Q: Let's begin with a nanobody modelled against bacterial ribosomal protein L30, part of the large ribosomal subunit. Numbering runs straight along each chain.
The target sequence is MTDVATKPKGPSRRARKAAGGRAIKVTLVRSLIGSPRDQRETAKGLGLRKLRSHAVLEDTPAVRGMVRKIAHAVEVETVEKP
The starting binder is QVQLVESGGGVVQPGRSLRLSCAASGSISSIRFMGWYRQAPGKQRELVASIMVGSGITNYADSVKGRFTISRDNSKNTMYLQMNSLKPEDTAVYYCYALTNTDIDDDTVYVRLYWGQGTQVTVSS

Here is the predicted structure of the unmutated complex.
């Protein structure tokens, strides 16, 4: 049994409440091969270039709207802003 | 860091046009998306249009499709929003934004949003 692929460094992986500055970590978990070009380009623009790539973004309605376009291919978790 | 400077807002009559500009400076090579949000009094900020850097793929809110056109001049690092057939419900403060990404490690990218100061657009009879 292997550990989770991501091993955050520093104060540990708790969901510390980041007042005024929440972030989300978006992980590409499903291939977008065969998907519409706008979805593929959205993932590329977010830096999600291969399976298991991660993007850390501010948790705002604007960001959530962008992620929704590729929601079927990503996992999203709330994290502390870096 | 990225700095964004908006211009082109104003007061116009319904049915008229305006063109907004957003000039980007600073660490602009990391910009991946640019676009416009707007916020009317008492309303939530909403996406109006976005454009992907490089590919030029655009996205529009349903309320502006066919009337607004987003474009970008790569040589000037400037984004534009052409707003035709303006309606009173288009009255809002329009904010330019830019999305950047920076590698943190092999598998992780940090994504940042930068916002302009906003420019007022008022459509009134």
């Amino acid at each position: 049994m292997t550990d989770v692929a991501t091993k955050p460094k520093g104060p540990s992986r708790r969901a510390r409440k980041a007042a005024g500055g929440r972030a989300i970590k978006v992980t590409l978990v499903r291939s977008l091969i065969g998907s519409p070009r706008d979805q593929r380009e959205t993932a590329k623009g977010l830096g999600l270039r291969k399976l298991r790539s991660h993007a850390v973004l501010e948790d705002t309605p604007a960001v959530r709207g962008m992620v929704r376009k590729i929601a079927h291919a990503v996992e999203v978790e709330t994290v502390e802003k870096p | 860091q990225v700095q964004l400077v908006e211009s082109g807002g104003g007061v116009v009559q319904p049915g008229r046009s305006l063109r907004l500009s957003c000039a980007a400076s600073g660490s602009i090579s990391s910009i991946r998306f640019m676009g416009w949000y707007r916020q009317a009094p008492g309303k939530q900020r909403e996406l109006v249009a976005s454009i992907m850097v490089g590919s030029g793929i655009t996205n529009y809110a349903d309320s502006v499709k066919g009337r607004f056109t987003i474009s970008r001049d790569n040589s000037k690092n400037t984004m534009y929003l052409q707003m035709n057939s303006l309606k009173p419900e288009d009255t809002a403060v329009y904010y330019c934004y830019a999305l950047t990404n920076t590698d943190i490690d092999d598998d992780t990218v940090y994504v940042r949003l930068y916002w302009g100061q906003g420019t007022q657009v008022t459509v009134s009879s």
How does the binder sit?

A: Its third CDR loop does much of the work. There, D107, V109 and V111 pair backbone to backbone with the target's strand at H54 and V56. D107 also forms a salt bridge with the target's K50, and Y110 packs against V56 and P82. L99 rests on L46 and M66. From the first two CDR loops, F33 meets T42 and G45 on a target helix, while M52 and I57 cover R37, D38, E41 and T42. These structures are modelled, and the binding changes come from how a structure prediction model scores each variant's interface; nothing is measured.

Q: Take the neighbours T108 and V109 in the third loop. Does the T108→D, V109→L variant hold on to the target more tightly?

A: Seemingly not; its predicted grip loosens greatly, and the parent sequence stays. T108 packs on the target's H54, and V109 on G47. With both replacements, the model finds no pose it can trust, so the new contacts are unknown. Leucine's extra bulk may suit the spot by G47 poorly, but the two effects can't be separated.

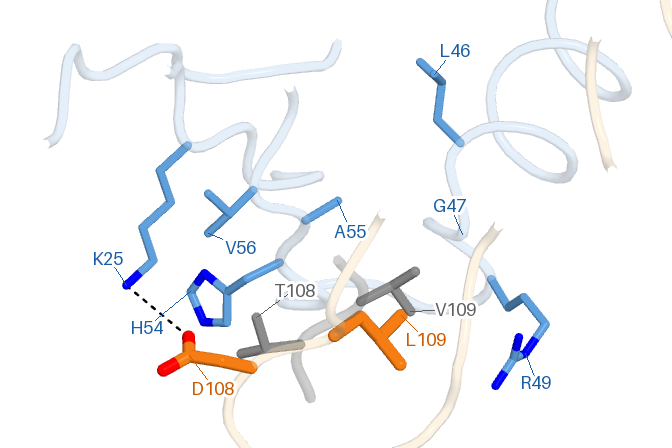
Close-up of T108→D and V109→L, old side chains gray and new ones orange, with target residues including G47, H54 and V56 in blue. Dashes in these pictures mark polar contacts in a single prediction; the discussion ignores those that don't recur across predictions.

Q: Next come N101→T and I104→L, also in the third loop. Would you expect them to loosen this binder's hold on the target?

A: No, the pair is predicted to tighten it, and both replacements enter the parent sequence. The contacts don't explain why. N101's side chain hydrogen-bonds to the backbone of the target's G45, whereas T101 only grazes that residue. Position 104 has no steady contact before or after.

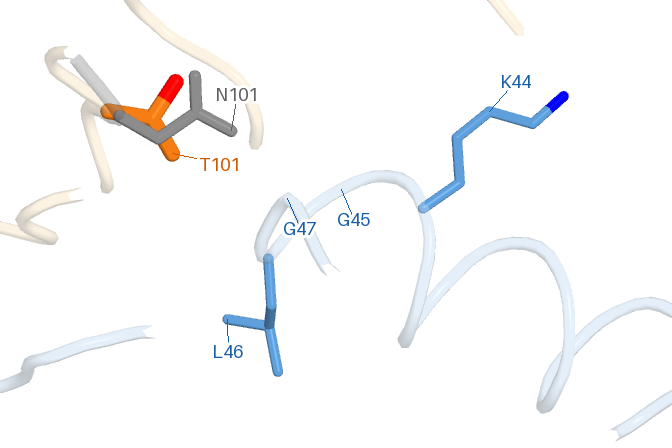
Close-up of N101→T beside the target's K44, G45, L46 and G47.

Q: Should I prioritize D107→E with Y110→R when choosing which binders to make?

A: No, deprioritize it; predicted binding falls steeply, and the parent sequence is kept. E107 keeps the backbone bond to the target's H54 but loses the salt bridge to K50, despite having the same charge as aspartate. R110 makes only slight contact with V56 and P82, where Y110 had packed. Losing the aromatic ring there probably hurts, though the design doesn't isolate it.

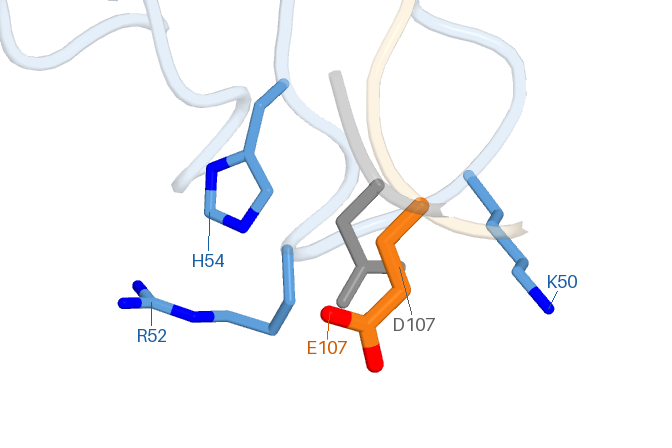
Close-up of D107→E with the target's K50, R52 and H54.

Q: Tell me plainly whether S55→Q, D107→G and Y110→N together help or harm the binder's binding.

A: They harm it, by a large predicted margin, so the parent sequence stands. S55, in the second CDR loop, lightly touches the target's R37 and E41. D107 bridges to K50, and Y110 packs on V56 and P82. Glycine can't supply aspartate's charge and asparagine has no ring, which may both matter. The variant's own placement is too uncertain to read.

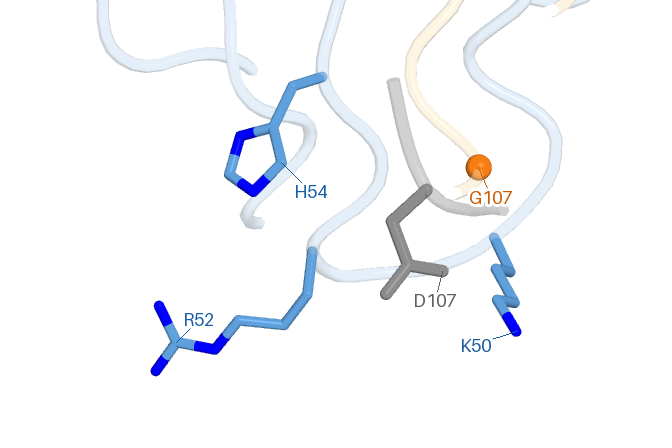
Close-up of D107→G, the variant laid onto the earlier design's pose, with the target's K50, R52 and H54.

Q: Now three hydrophobic replacements: F33→L, Y110→L and V111→I. Does this variant represent an improvement in binding to the target?

A: No, a marked regression by prediction; the parent sequence is unchanged. F33 packs on the target's T42 and G45, Y110 on V56 and P82, and V111 on L57 while its backbone pairs with V56. Two aromatic rings disappear at once, a plausible cost even though leucine is also greasy. No dependable pose emerges to show what replaces them.

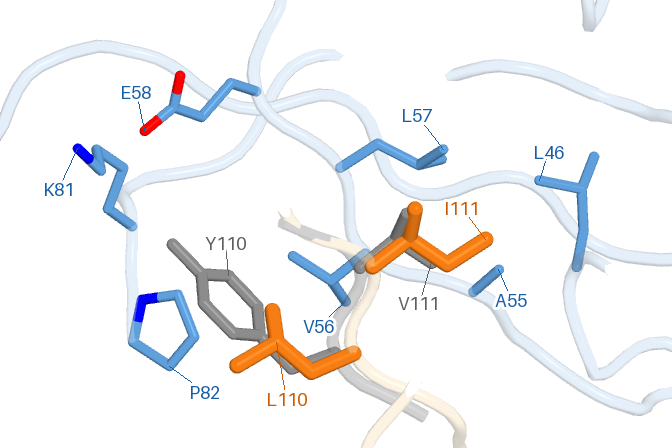
Close-up of Y110→L and V111→I, the variant laid onto the earlier design's pose, near the target's V56, L57 and P82.

Q: Does the L99→I, T101→E, V109→Y variant hold on to the target more tightly?

A: Seemingly not; its predicted grip weakens severely, and the parent sequence remains. L99 packs on the target's L46 and M66, T101 brushes G45, and V109 lies against G47 and A55. Tyrosine is much larger than valine, so crowding at 109 is a reasonable suspicion. The model can't place the variant reliably, and no one replacement can be blamed.

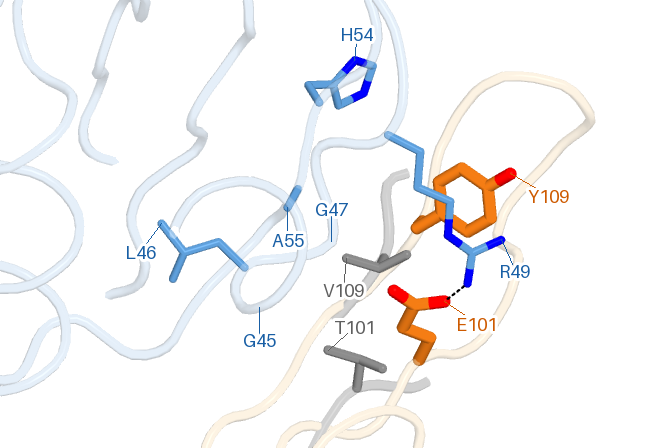
Close-up of T101→E and V109→Y among target residues including G45, G47, H54 and A55.

Q: In the second loop, S55→Y and I57→R are joined by Y110→S in the third. Would you expect them to loosen this binder's hold on the target?

A: Yes, the predicted hold loosens dramatically, and the parent sequence carries on. I57 is an uncharged, greasy contact for the target's R37, D38 and E41; arginine puts a positive charge there, close to R37 as well as the two acids. Serine also removes the ring that Y110 sets against V56 and P82. Either change could contribute, but the variant has no clear modelled position.

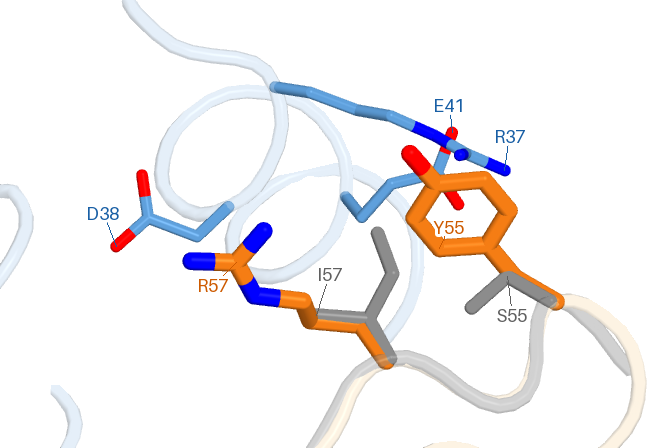
Close-up of S55→Y and I57→R, the variant laid onto the earlier design's pose, facing the target's R37, D38 and E41.

Q: Should I prioritize M52→L with I57→E when choosing which binders to make?

A: No, deprioritize it; predicted binding falls, though less drastically than in the designs so far that lost ground. The parent sequence stays. M52 packs on the target's E41 and T42, while L52 makes only glancing contact with E41, K44 and G45. E57 keeps E41 but loses R37 and D38. Setting one acid against another is a likely drawback.

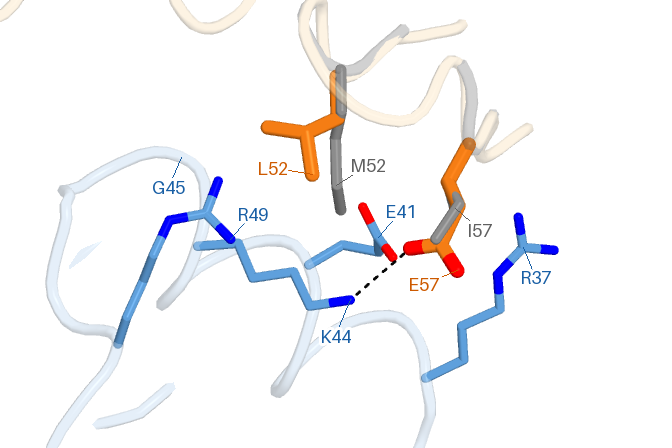
Close-up of M52→L and I57→E, the old binder laid onto the new pose, with target residues including R37, E41 and G45.

Q: Tell me plainly whether M52→I with V109→T helps or harms the binder's binding.

A: It helps, according to the prediction, and both replacements join the parent sequence. I52 still packs on the target's E41 but gives up T42. T109 stays on G47, loses A55, and keeps its backbone bonds to H54 and V56. Threonine is close to valine in size, which may be why position 109 accepts it. The contacts don't account for the gain itself.

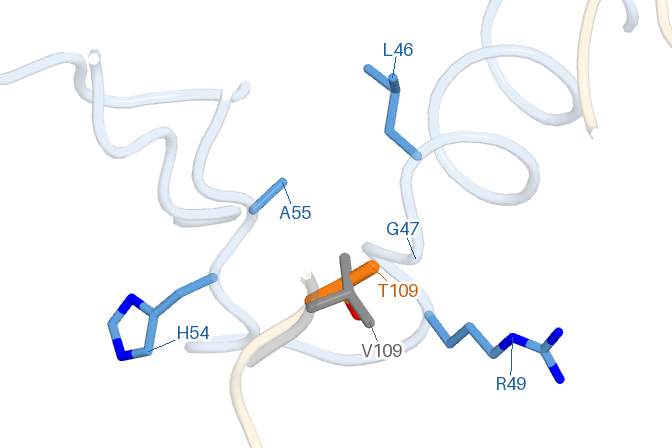
Close-up of V109→T with target residues including G47, H54 and A55.

Q: Three changes along the pairing stretch now: D107→H, T109→Q and V111→T. Does the variant represent an improvement in binding to the target?

A: No, a large predicted regression, so the parent sequence holds. All three residues pair through their backbones with the target's H54 or V56, and V111 also packs on L46 and L57. Threonine is more polar than valine, perhaps a poor match for those two leucines. With no firm pose for the variant, that remains a guess.

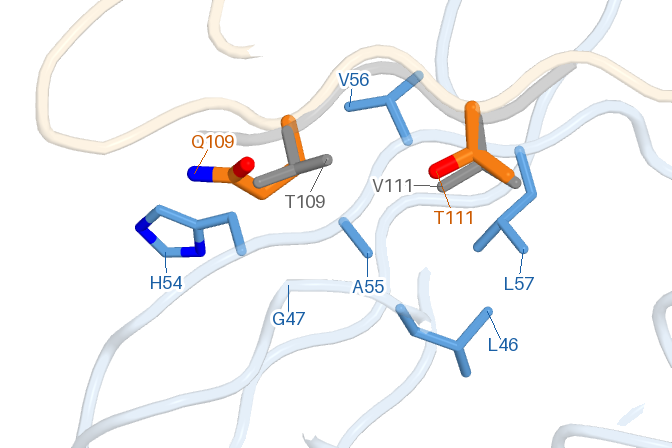
Close-up of T109→Q and V111→T, the variant laid onto the earlier design's pose, near the target's L46, H54, V56 and L57.

Q: Does the I52→P, L104→W variant hold on to the target more tightly?

A: Seemingly not; the predicted grip slackens badly, and the parent sequence is retained. I52 packs on the target's E41, and L104 now rests on P82. Proline is rigid and tryptophan far bulkier than leucine, so either might disturb its loop. The model offers no settled arrangement that would tell them apart.

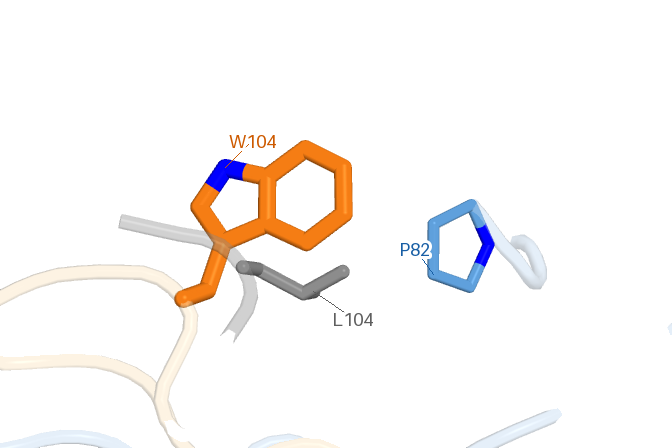
Close-up of L104→W, the variant laid onto the earlier design's pose, with the target's P82.

Q: Would you expect F33→P with Y97→F to loosen this binder's hold on the target?

A: Yes, it loosens considerably by prediction, leaving the parent sequence as it was. The whole pose shifts. F33 packs on the target's T42, G45 and L46; P33 reaches G45 and M66 instead. F97 keeps M66 and adds A62, but elsewhere I52 leaves E41, L99 leaves L46 and W115 leaves A62. Losing the ring at 33 is the likelier problem, since phenylalanine at 97 keeps one.

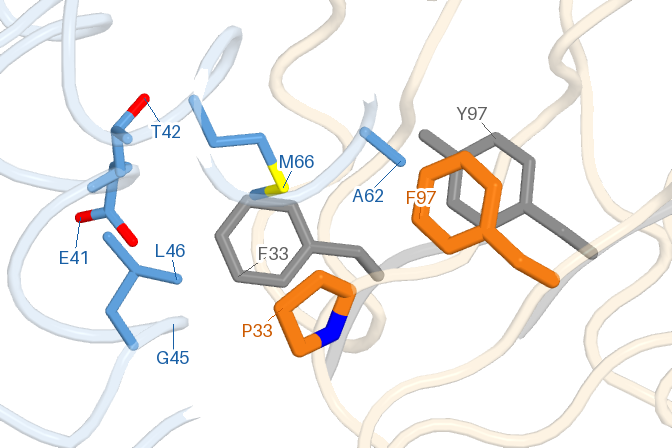
Close-up of F33→P and Y97→F with target residues including T42, G45, A62 and M66.

Q: F33→L and V111→I return, this time with Y110 intact. Should I prioritize this pair when choosing which binders to make?

A: No, deprioritize it; predicted binding drops heavily again, and the parent sequence stays. So the loss doesn't require a change at Y110. F33 contacts the target's T42, G45 and L46, and V111 packs on L46 and L57. Leucine lacks phenylalanine's ring, which may be costly, but isoleucine's added bulk at 111 could matter too. The pose is again unreliable.

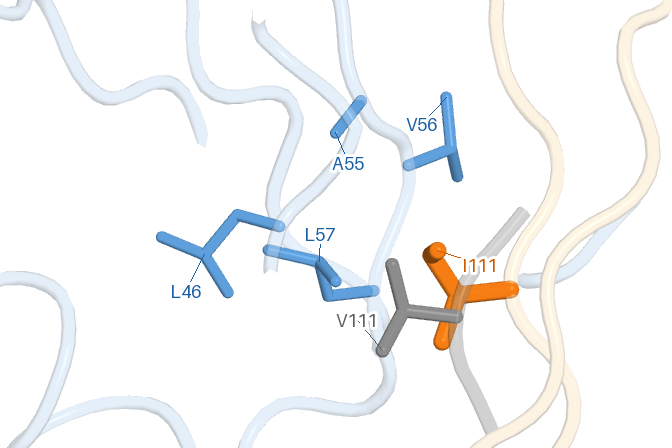
Close-up of V111→I with the target's L46, A55, V56 and L57.

Q: Tell me plainly whether D107→L with T109→Y helps or harms the binder's binding.

A: It harms it, with a large predicted loss, and the parent sequence is kept. Yet the nearby contacts survive: L107 and Y109 keep their backbone bonds to the target's strand, L107 adds S53, and Y109 adds A55. Farther off, Y97 loses M66 and L99 loses L46. Tyrosine's bulk at 109 may be unwelcome, but the contacts don't explain so large a drop.

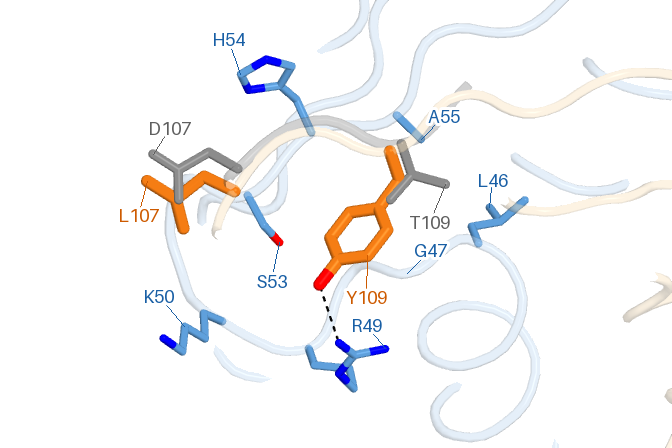
Close-up of D107→L and T109→Y with target residues including G47, K50, S53, H54 and A55.

Q: Next, I28→V in the first loop joins R112→P and L113→V at the end of the third. Does the variant represent an improvement in binding to the target?

A: Yes, a predicted improvement, and all three replacements enter the parent sequence. Positions 28 and 112 have no steady contact before or after. L113 only skims the target's A62 and V63, whereas the smaller V113 packs on E58. Y37 gains P61, and Y97 trades M66 for A62, but L99 loses L46 and W115 loses A62. That mixed balance doesn't reveal which replacement helps.

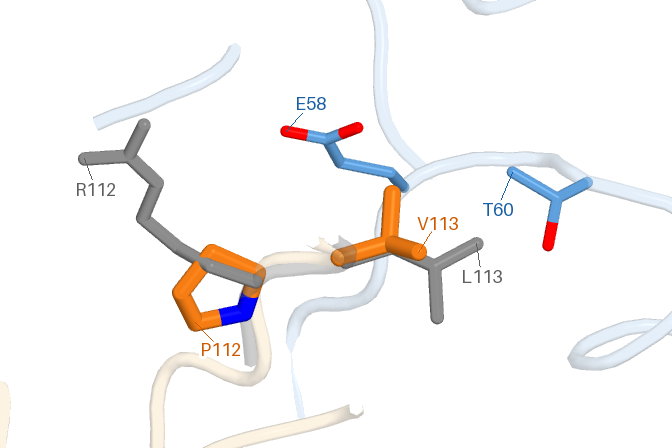
Close-up of R112→P and L113→V, the old binder laid onto the new pose, with the target's E58 and T60.

Q: Does the L99→P, L104→Y variant hold on to the target more tightly?

A: Seemingly not; its predicted grip loosens greatly, and the parent sequence stands. L99 packs on the target's V63 and M66, and L104 on P82. Proline is stiffer and offers less greasy surface than leucine, a plausible fault at 99. Tyrosine at 104 can't be judged separately, and the variant lacks a convincing pose.

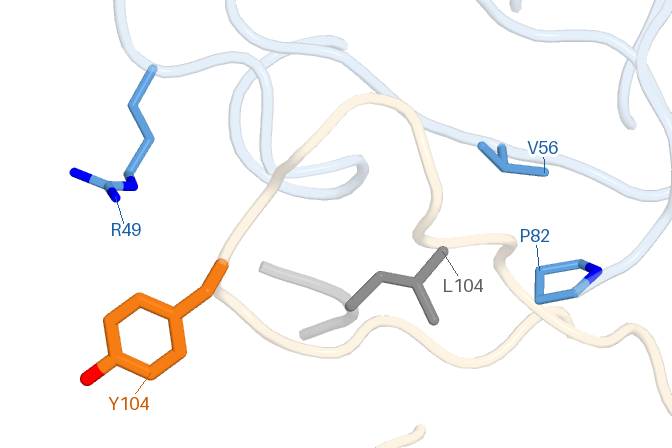
Close-up of L104→Y, the variant laid onto the earlier design's pose, with the target's R49, V56 and P82.

Q: Which design is the overall best, then?

A: The one carrying I28→V, M52→I, N101→T, I104→L, V109→T, R112→P and L113→V. Its predicted binding is far better than the starting design's, and its modelled interface is confident.
The final binder is QVQLVESGGGVVQPGRSLRLSCAASGSVSSIRFMGWYRQAPGKQRELVASIIVGSGITNYADSVKGRFTISRDNSKNTMYLQMNSLKPEDTAVYYCYALTTTDLDDDTTYVPVYWGQGTQVTVSS

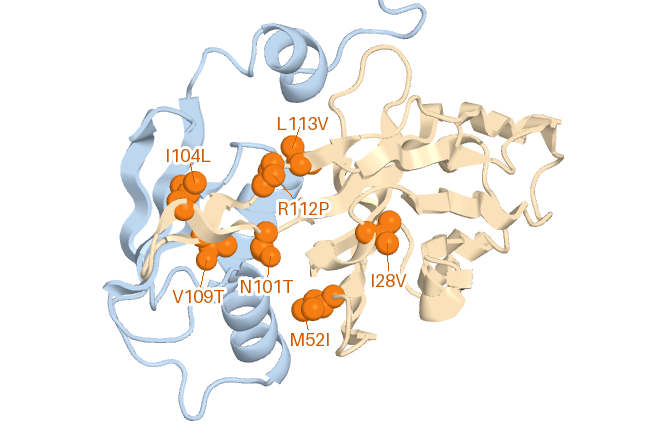
The whole final complex, target pale blue and binder pale orange, with side chains that differ from the start as orange spheres.

Q: What does this target want from a binder?

A: The predictions favor a third loop that pairs with the target's strand at H54 and V56, flanked by greasy and aromatic contacts. Keep Y110 against V56 and P82, and F33 against the helix around T42 and G45: every design that removes either ring loses heavily, though always alongside other changes. Keep L99 and V111 as hydrophobic contacts for the target's core-facing patches around L46, L57, V63 and M66; even isoleucine at either place appears only in losing designs.

At 109, favor something compact, valine or threonine, by G47; leucine, glutamine and tyrosine all appear in losing company. D107 is worth keeping for its charge near K50, although that salt bridge isn't present in every parent model. At 57, prefer isoleucine over a charge of either sign beside R37, D38 and E41. Isoleucine at 52 and leucine at 104 belong to the best design, while proline at 52 or 99 and large aromatics at 104 are best avoided. Most of these replacements were tested in groups, so treat them as leads, not isolated effects.